# Side-chain replacements in a minibinder against a bacterial mobilisation domain protein

The target is a bacterial mobilisation domain-containing protein from Mangrovactinospora gilvigrisea, and the starting design is a 70-residue minibinder.

Target sequence: MPTTEPRKTVRSVRFTADEYADIRRAAAERHLTPASFIASAALSAARPDVPAHRLDVRDRLDELHAVRVQLSRVGTNLNQIAKILNAGAQPAQADLDNVLAAVRHAVARTDEAAEDLHHDR

Starting design: SDDDDEDARELLARFGRRVARQARKRPASDETVDEVQAIFDDGLRRRPGARTPYLIKAAMEGWNKVAPYV

In silico complex, binder last:
Amino acid sequence: MPTTEPRKTVRSVRFTADEYADIRRAAAERHLTPASFIASAALSAARPDVPAHRLDVRDRLDELHAVRVQLSRVGTNLNQIAKILNAGAQPAQADLDNVLAAVRHAVARTDEAAEDLHHDR
Amino acid sequence: SDDDDEDARELLARFGRRVARQARKRPASDETVDEVQAIFDDGLRRRPGARTPYLIKAAMEGWNKVAPYV
Repeated sequence: MPTTEPRKTVRSVRFTADEYADIRRAAAERHLTPASFIASAALSAARPDVPAHRLDVRDRLDELHAVRVQLSRVGTNLNQIAKILNAGAQPAQADLDNVLAAVRHAVARTDEAAEDLHHDR
Repeated sequence: SDDDDEDARELLARFGRRVARQARKRPASDETVDEVQAIFDDGLRRRPGARTPYLIKAAMEGWNKVAPYV
């Protein structure tokens, strides 16, 4: 089964736009992020006797957990506004701004985490 | 303002697409992904012209329905 050791080494790799589009499509077909797909494909080529699907499963689980944490924080903030409205009150503008800022931050970070491996340093 | 409310609507729709994308990555159900996206899209679509607090409430309702699957 997949290794339990977390991946701690980070390296930058450059791709053309067309190359990265192909990578994103292949990763999506396998239910992987592009970063996970790149790592598993490289390891499969480096270790031809190790089945690629074992590496892919672990990476998907790690990434799902990280994104889930980000999305759950937004859910808590949304509930705060709904609670005020359900009590018949009007939320303060600062509360609305804070919730929308948290949503914007989580959406941006979710996109950034998915793109980390292809980003040029 | 009306522009601010529509900016909030667009942002909350992007949040819903990210939630659906996360559900798509789970092994168990592609049909669940389509349902998640539909819940968010429908909640916002049923409230044309709504002010930002009620758009946030609609997004909260969508999130609460799908959070166990994310």

All structures and binding outcomes here are computational predictions, and none has been measured by experiment.

The binder lays two helices against a largely hydrophobic, helical surface. On its helix 1, Leu11 meets target Leu100, Val103 and Arg104, while Phe15 sits among target Leu71, Val74, Leu78 and Val103. On its helix 3, Pro53, Ile56, Met60 and Trp63 follow a strip running from target Leu85 past Leu78 to Leu71. Polar links join binder Arg18 to target Asp111, binder Lys57 to target Asn86, and binder Asn64 to target Asn79.

Each step makes one replacement in the working design, the best predicted binder so far, and is judged against it.

Step 1. Pro53Asp is expected to give a weaker binder. The proline, early in helix 3, nestles against target Leu85, Pro91 and Leu96, whereas the aspartate variant cannot be placed reliably on the target. A carboxylate probably gives up water here without finding a polar partner. Pro53 stays.

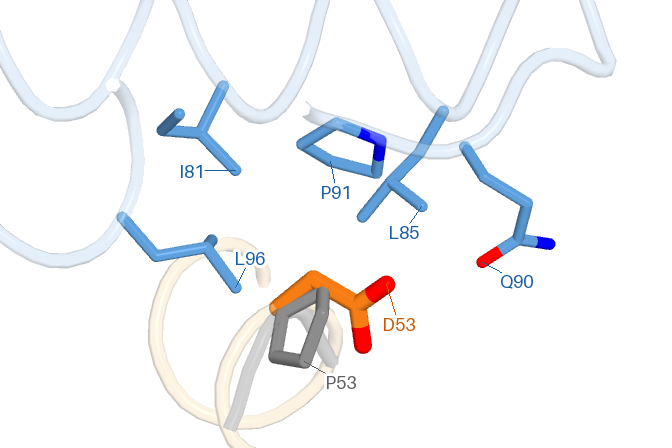
Pro53Asp laid onto the earlier pose, with the old side chain gray, the new one orange, and target Ile81, Leu85, Gln90, Pro91 and Leu96 blue. Here and below, any dashes link polar atoms that lie close in one sampled model; the text goes by what most predictions agree on, which may be fewer bonds.

Step 2. Arg18Asn leaves predicted binding about the same. On helix 1, the arginine touches target Val107 and Thr110 and forms a salt bridge with Asp111. Asparagine keeps the Thr110 contact and hydrogen-bonds to Asp111 and the Val107 backbone. Binder Arg14 and Arg21 now pair with target Asp111, which may compensate for the missing charge. The working design keeps Arg18.

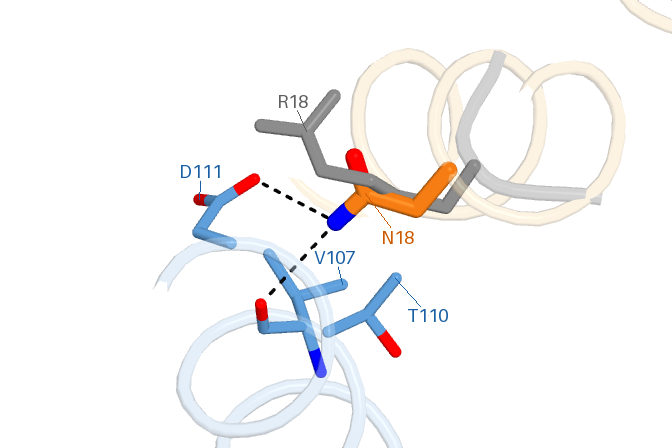
Arg18Asn beside target Val107, Thr110 and Asp111.

Step 3. For Met60Lys, the predicted effect is strongly negative. Methionine reaches from helix 3 to target Leu78, Asn79 and Ala82, and with lysine no dependable binding arrangement emerges. The two side chains are similar in length, so the likely problem is a charge on a partly nonpolar patch. The replacement is dropped.

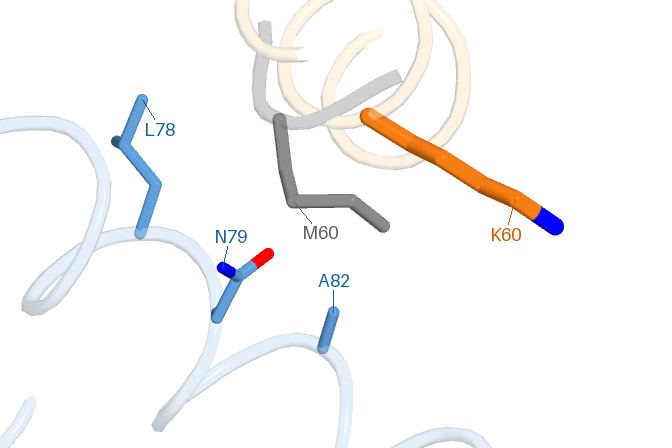
Met60Lys overlaid on the earlier pose, near target Leu78, Asn79 and Ala82.

Step 4. Lys57Arg has a neutral predicted effect. Both side chains extend from helix 3 along target Leu85 and hydrogen-bond to Asn86, so they seem to do the same job. Arginine also reaches target Ala82, while binder Arg18 loses touch with target Val107. Lys57 is retained.

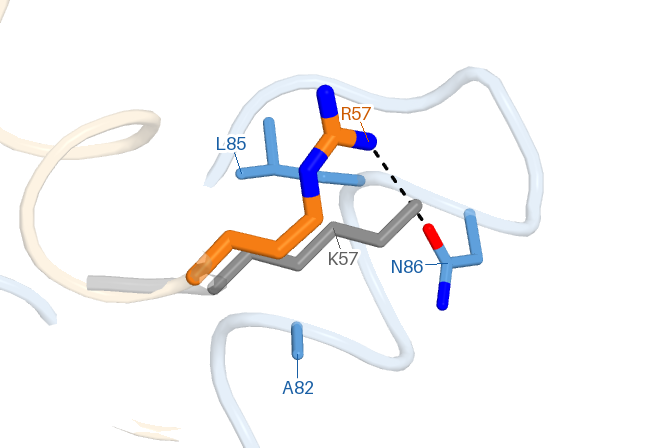
Lys57Arg with target Ala82, Leu85 and Asn86.

Step 5. With Pro53Ala, the design is expected to be a much weaker binder. The ring that rests on target Leu85, Pro91 and Leu96 is gone, and the binder's placement becomes uncertain. Alanine is uncharged, so charge alone cannot account for both results at this position. Proline's shape or its constraint on the backbone probably matters, and it remains in place.

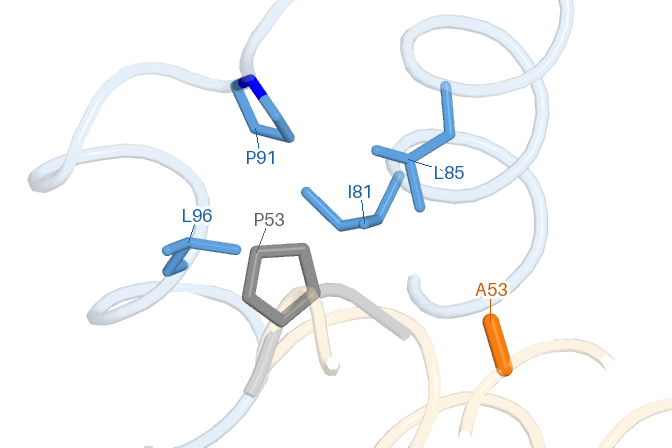
Pro53Ala superimposed on the earlier pose, among target Ile81, Leu85, Pro91 and Leu96.

Step 6. The predicted effect of Asn64Glu is positive. Asparagine on helix 3 hydrogen-bonds to target Asn79, which glutamate only grazes. Binder Lys57 gains contact with target Ala82, but these changes do not clearly explain the improvement. Glu64 enters the working design.

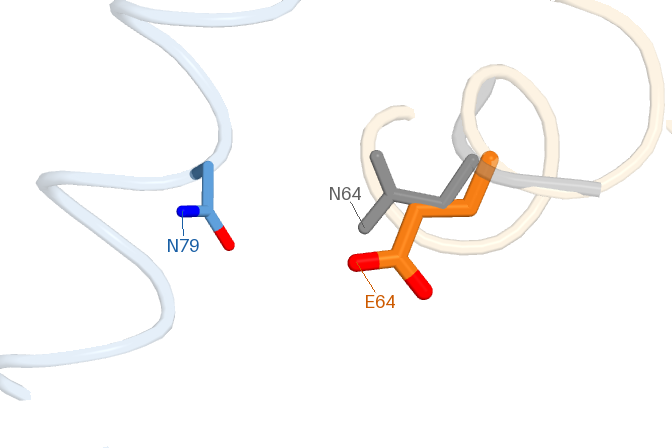
Asn64Glu next to target Asn79.

Step 7. Val19Ile is expected to weaken binding. Valine on helix 1 leans on target Leu71, while isoleucine makes no lasting contact, and binder Gln22 loses a hydrogen bond to the backbone of target Leu64. One extra carbon may be enough to shift how this part of the helix sits. Val19 stays.

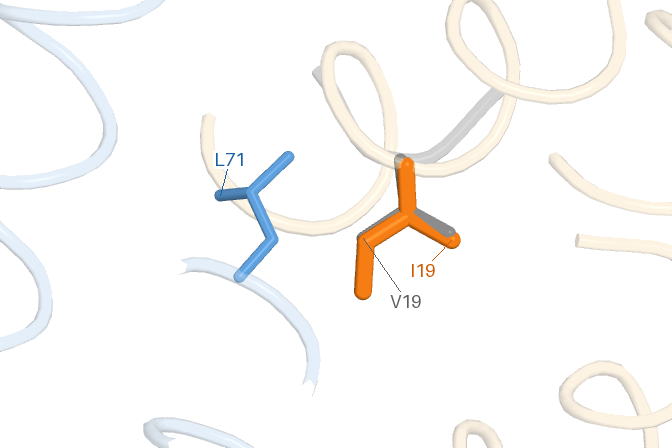
Val19Ile beside target Leu71.

Step 8. Arg21Phe has a negative predicted effect. This helix 1 arginine only brushes target Ala114. Phenylalanine settles against it, and binder Thr52 gains contact with target Leu100. The added packing may not repay the loss of a well-solvated positive charge near acidic target residues. Arg21 is kept.

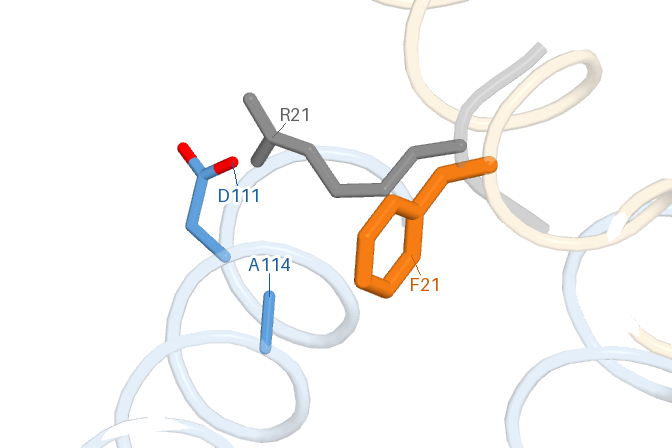
Arg21Phe with target Asp111 and Ala114.

Step 9. The Arg18Trp variant is expected to be a far weaker binder. In the working design, the arginine lies against target Thr110, but tryptophan yields no trustworthy model of the complex. Since the small, polar asparagine is tolerated in step 2, a bulky, rigid ring is a likelier cause than the lost charge. The replacement is discarded.

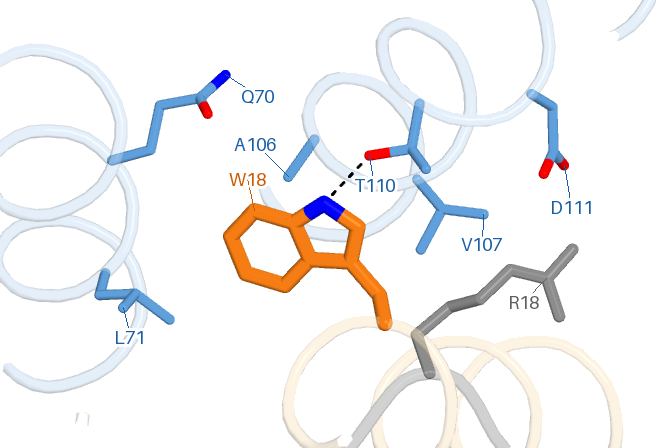
Arg18Trp amid target Gln70, Leu71, Ala106, Val107, Thr110 and Asp111.

Step 10. For Trp63Gln, the predicted effect is large and negative. Tryptophan on helix 3 covers target Leu71, Ser72 and Gly75, and without it the binder has no well-defined position. Glycine's lack of a side chain leaves a hollow that a broad ring can plausibly fill and a slim, polar glutamine cannot. Trp63 remains.

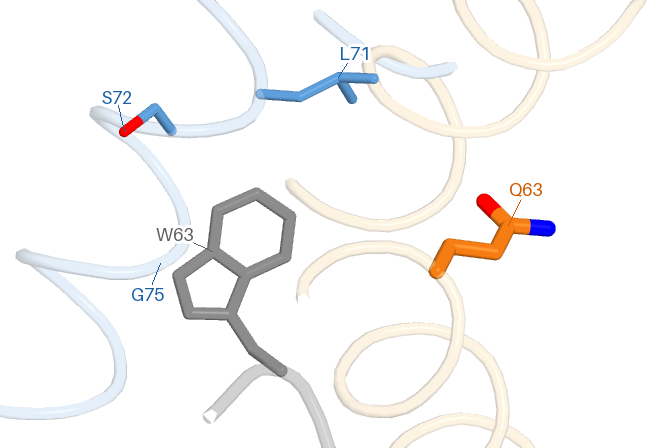
Trp63Gln laid onto the earlier pose, facing target Leu71, Ser72 and Gly75.

Step 11. Met60Ala is expected to make a much stronger binder. Alanine keeps methionine's contacts with target Leu78 and Asn79 but no longer reaches Ala82. Binder Glu64 now rests against target Asn79 and hydrogen-bonds to it, while binder Pro53 parts from target Pro91. Together with the lysine result, this suggests that a small, uncharged side chain lets helix 3 seat more comfortably. Ala60 is carried forward.

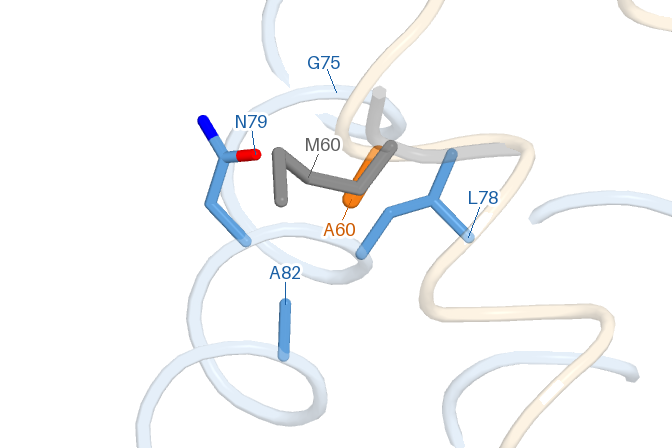
Met60Ala with target Gly75, Leu78, Asn79 and Ala82.

Step 12. Glu6Ala makes no appreciable difference to predicted binding. Neither side chain at this early helix 1 position keeps in touch with the target, which probably explains the indifference. The working design retains Glu6.

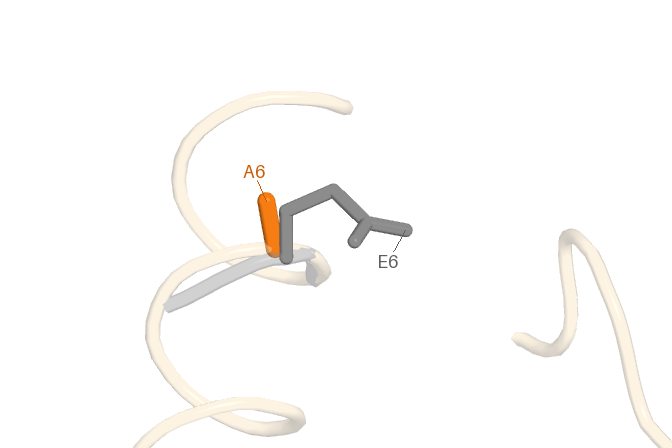
Glu6Ala, with no target residue near enough to draw.

Step 13. Tyr54Phe is expected to yield a weaker binder. Tyrosine on helix 3 lies against target Leu85, which phenylalanine hardly reaches. The hydroxyl makes no evident hydrogen bond to the target, so it may instead help position the ring. Tyr54 stays.

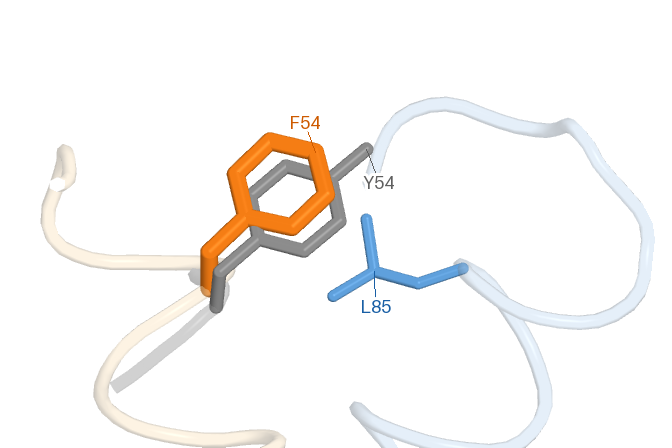
Tyr54Phe next to target Leu85.

Step 14. The predicted effect of Ala59Asn is strongly negative. Alanine on helix 3 just skims target Leu78, and the asparagine variant has no convincing bound arrangement. A larger, polar group probably fits poorly beside this leucine, or disturbs the binder's own packing. Ala59 is kept.

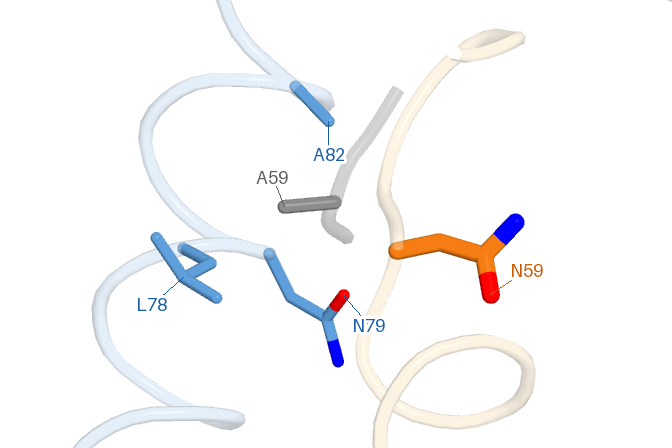
Ala59Asn overlaid on the earlier pose, near target Leu78, Asn79 and Ala82.

Step 15. Glu64Asn, which restores the starting residue, leaves expected binding essentially unchanged. Both side chains hydrogen-bond to target Asn79, although glutamate also presses against it. The advantage seen in step 6 may therefore depend on the surroundings, fading once binder position 60 is alanine. Glu64 remains in the working design.

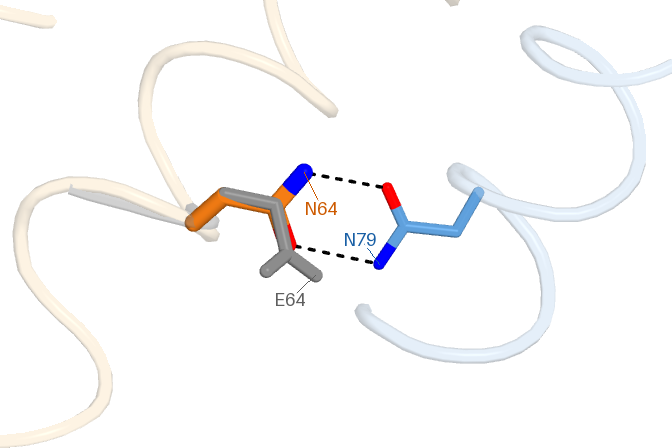
Glu64Asn beside target Asn79, with the old binder laid onto the new pose.

Step 16. Pro27Gly has a positive predicted effect. The position lies in the loop after helix 1, where neither residue makes sustained contact with the target. Binder Arg14 loses a salt bridge to target Asp111, and binder Arg18 leaves target Thr110, so the contacts do not explain the gain. A more flexible loop might let the helices adjust. Gly27 joins the working design.

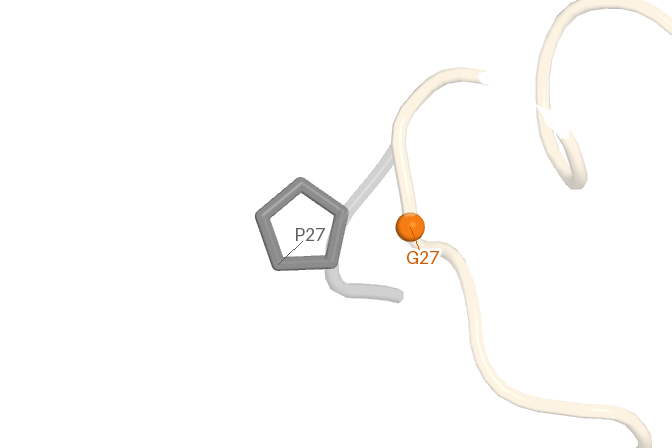
Pro27Gly, with the old binder laid onto the new pose and no target residue close enough to show.

Step 17. With Leu11Tyr, the design is expected to be a weaker binder. Leucine on helix 1 fits against target Leu100, Val103 and Arg104. Tyrosine keeps only Arg104 and adds Val107. Binder Phe15 and Ala60 also lose target Val103 and Asn79, respectively, and new contacts from binder Arg18 and Thr52 apparently do not compensate. The larger ring seems a poor match for this aliphatic patch, and Leu11 stays.

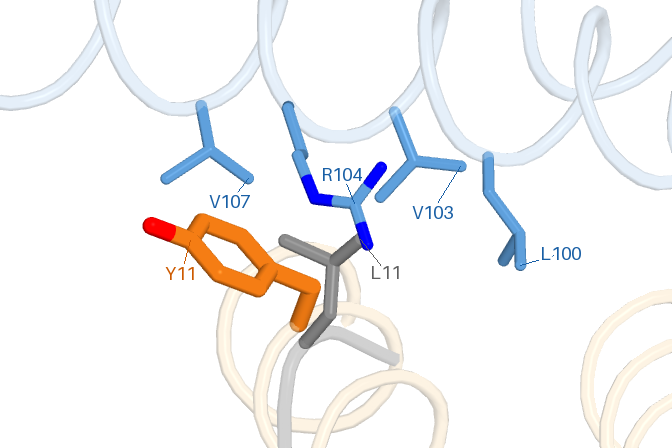
Leu11Tyr with target Leu100, Val103, Arg104 and Val107.

The best design overall carries Pro27Gly, Met60Ala and Asn64Glu. It is expected to be a much stronger binder than the starting design, and its interface is modeled with confidence.

Final design: SDDDDEDARELLARFGRRVARQARKRGASDETVDEVQAIFDDGLRRRPGARTPYLIKAAAEGWEKVAPYV

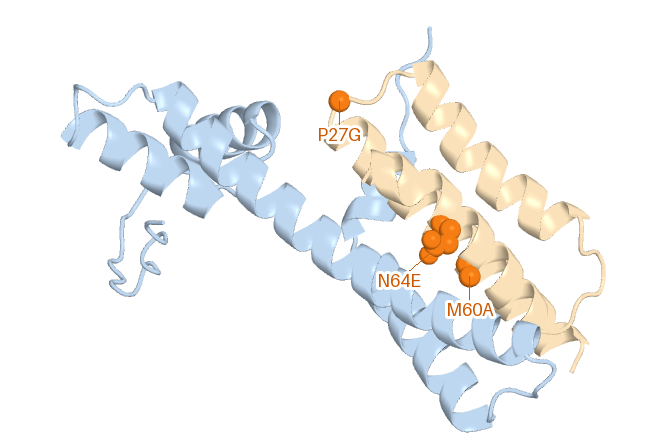
The final complex, with the target pale blue, the binder pale orange, and the side chains that differ from the start as orange spheres.

Against this target, the predictions favor a closely fitted hydrophobic face. Binder Leu11, Phe15 and Ile56 cover the nonpolar surface around target Leu78, Leu100 and Val103, though only Leu11 is varied here. Helix 3 does best with proline at 53 and tyrosine at 54 beside target Leu85, small alanines at 59 and 60 near target Leu78, and tryptophan at 63 over target Gly75.

Around that face, the models favor polar partners: lysine or arginine at binder position 57 for target Asn86, glutamate or asparagine at 64 for target Asn79, and positive charges on helix 1. In the final complex, binder Arg14 pairs with target Glu112, and binder Arg21 and Lys25 with target Glu115. Glycine is preferred to proline at binder loop position 27. The predictions argue against bulkier replacements at binder positions 11, 18 and 19, phenylalanine at 21 or 54, a larger polar group at 59, a long charged one at 60, and loss of the rings at 53 and 63.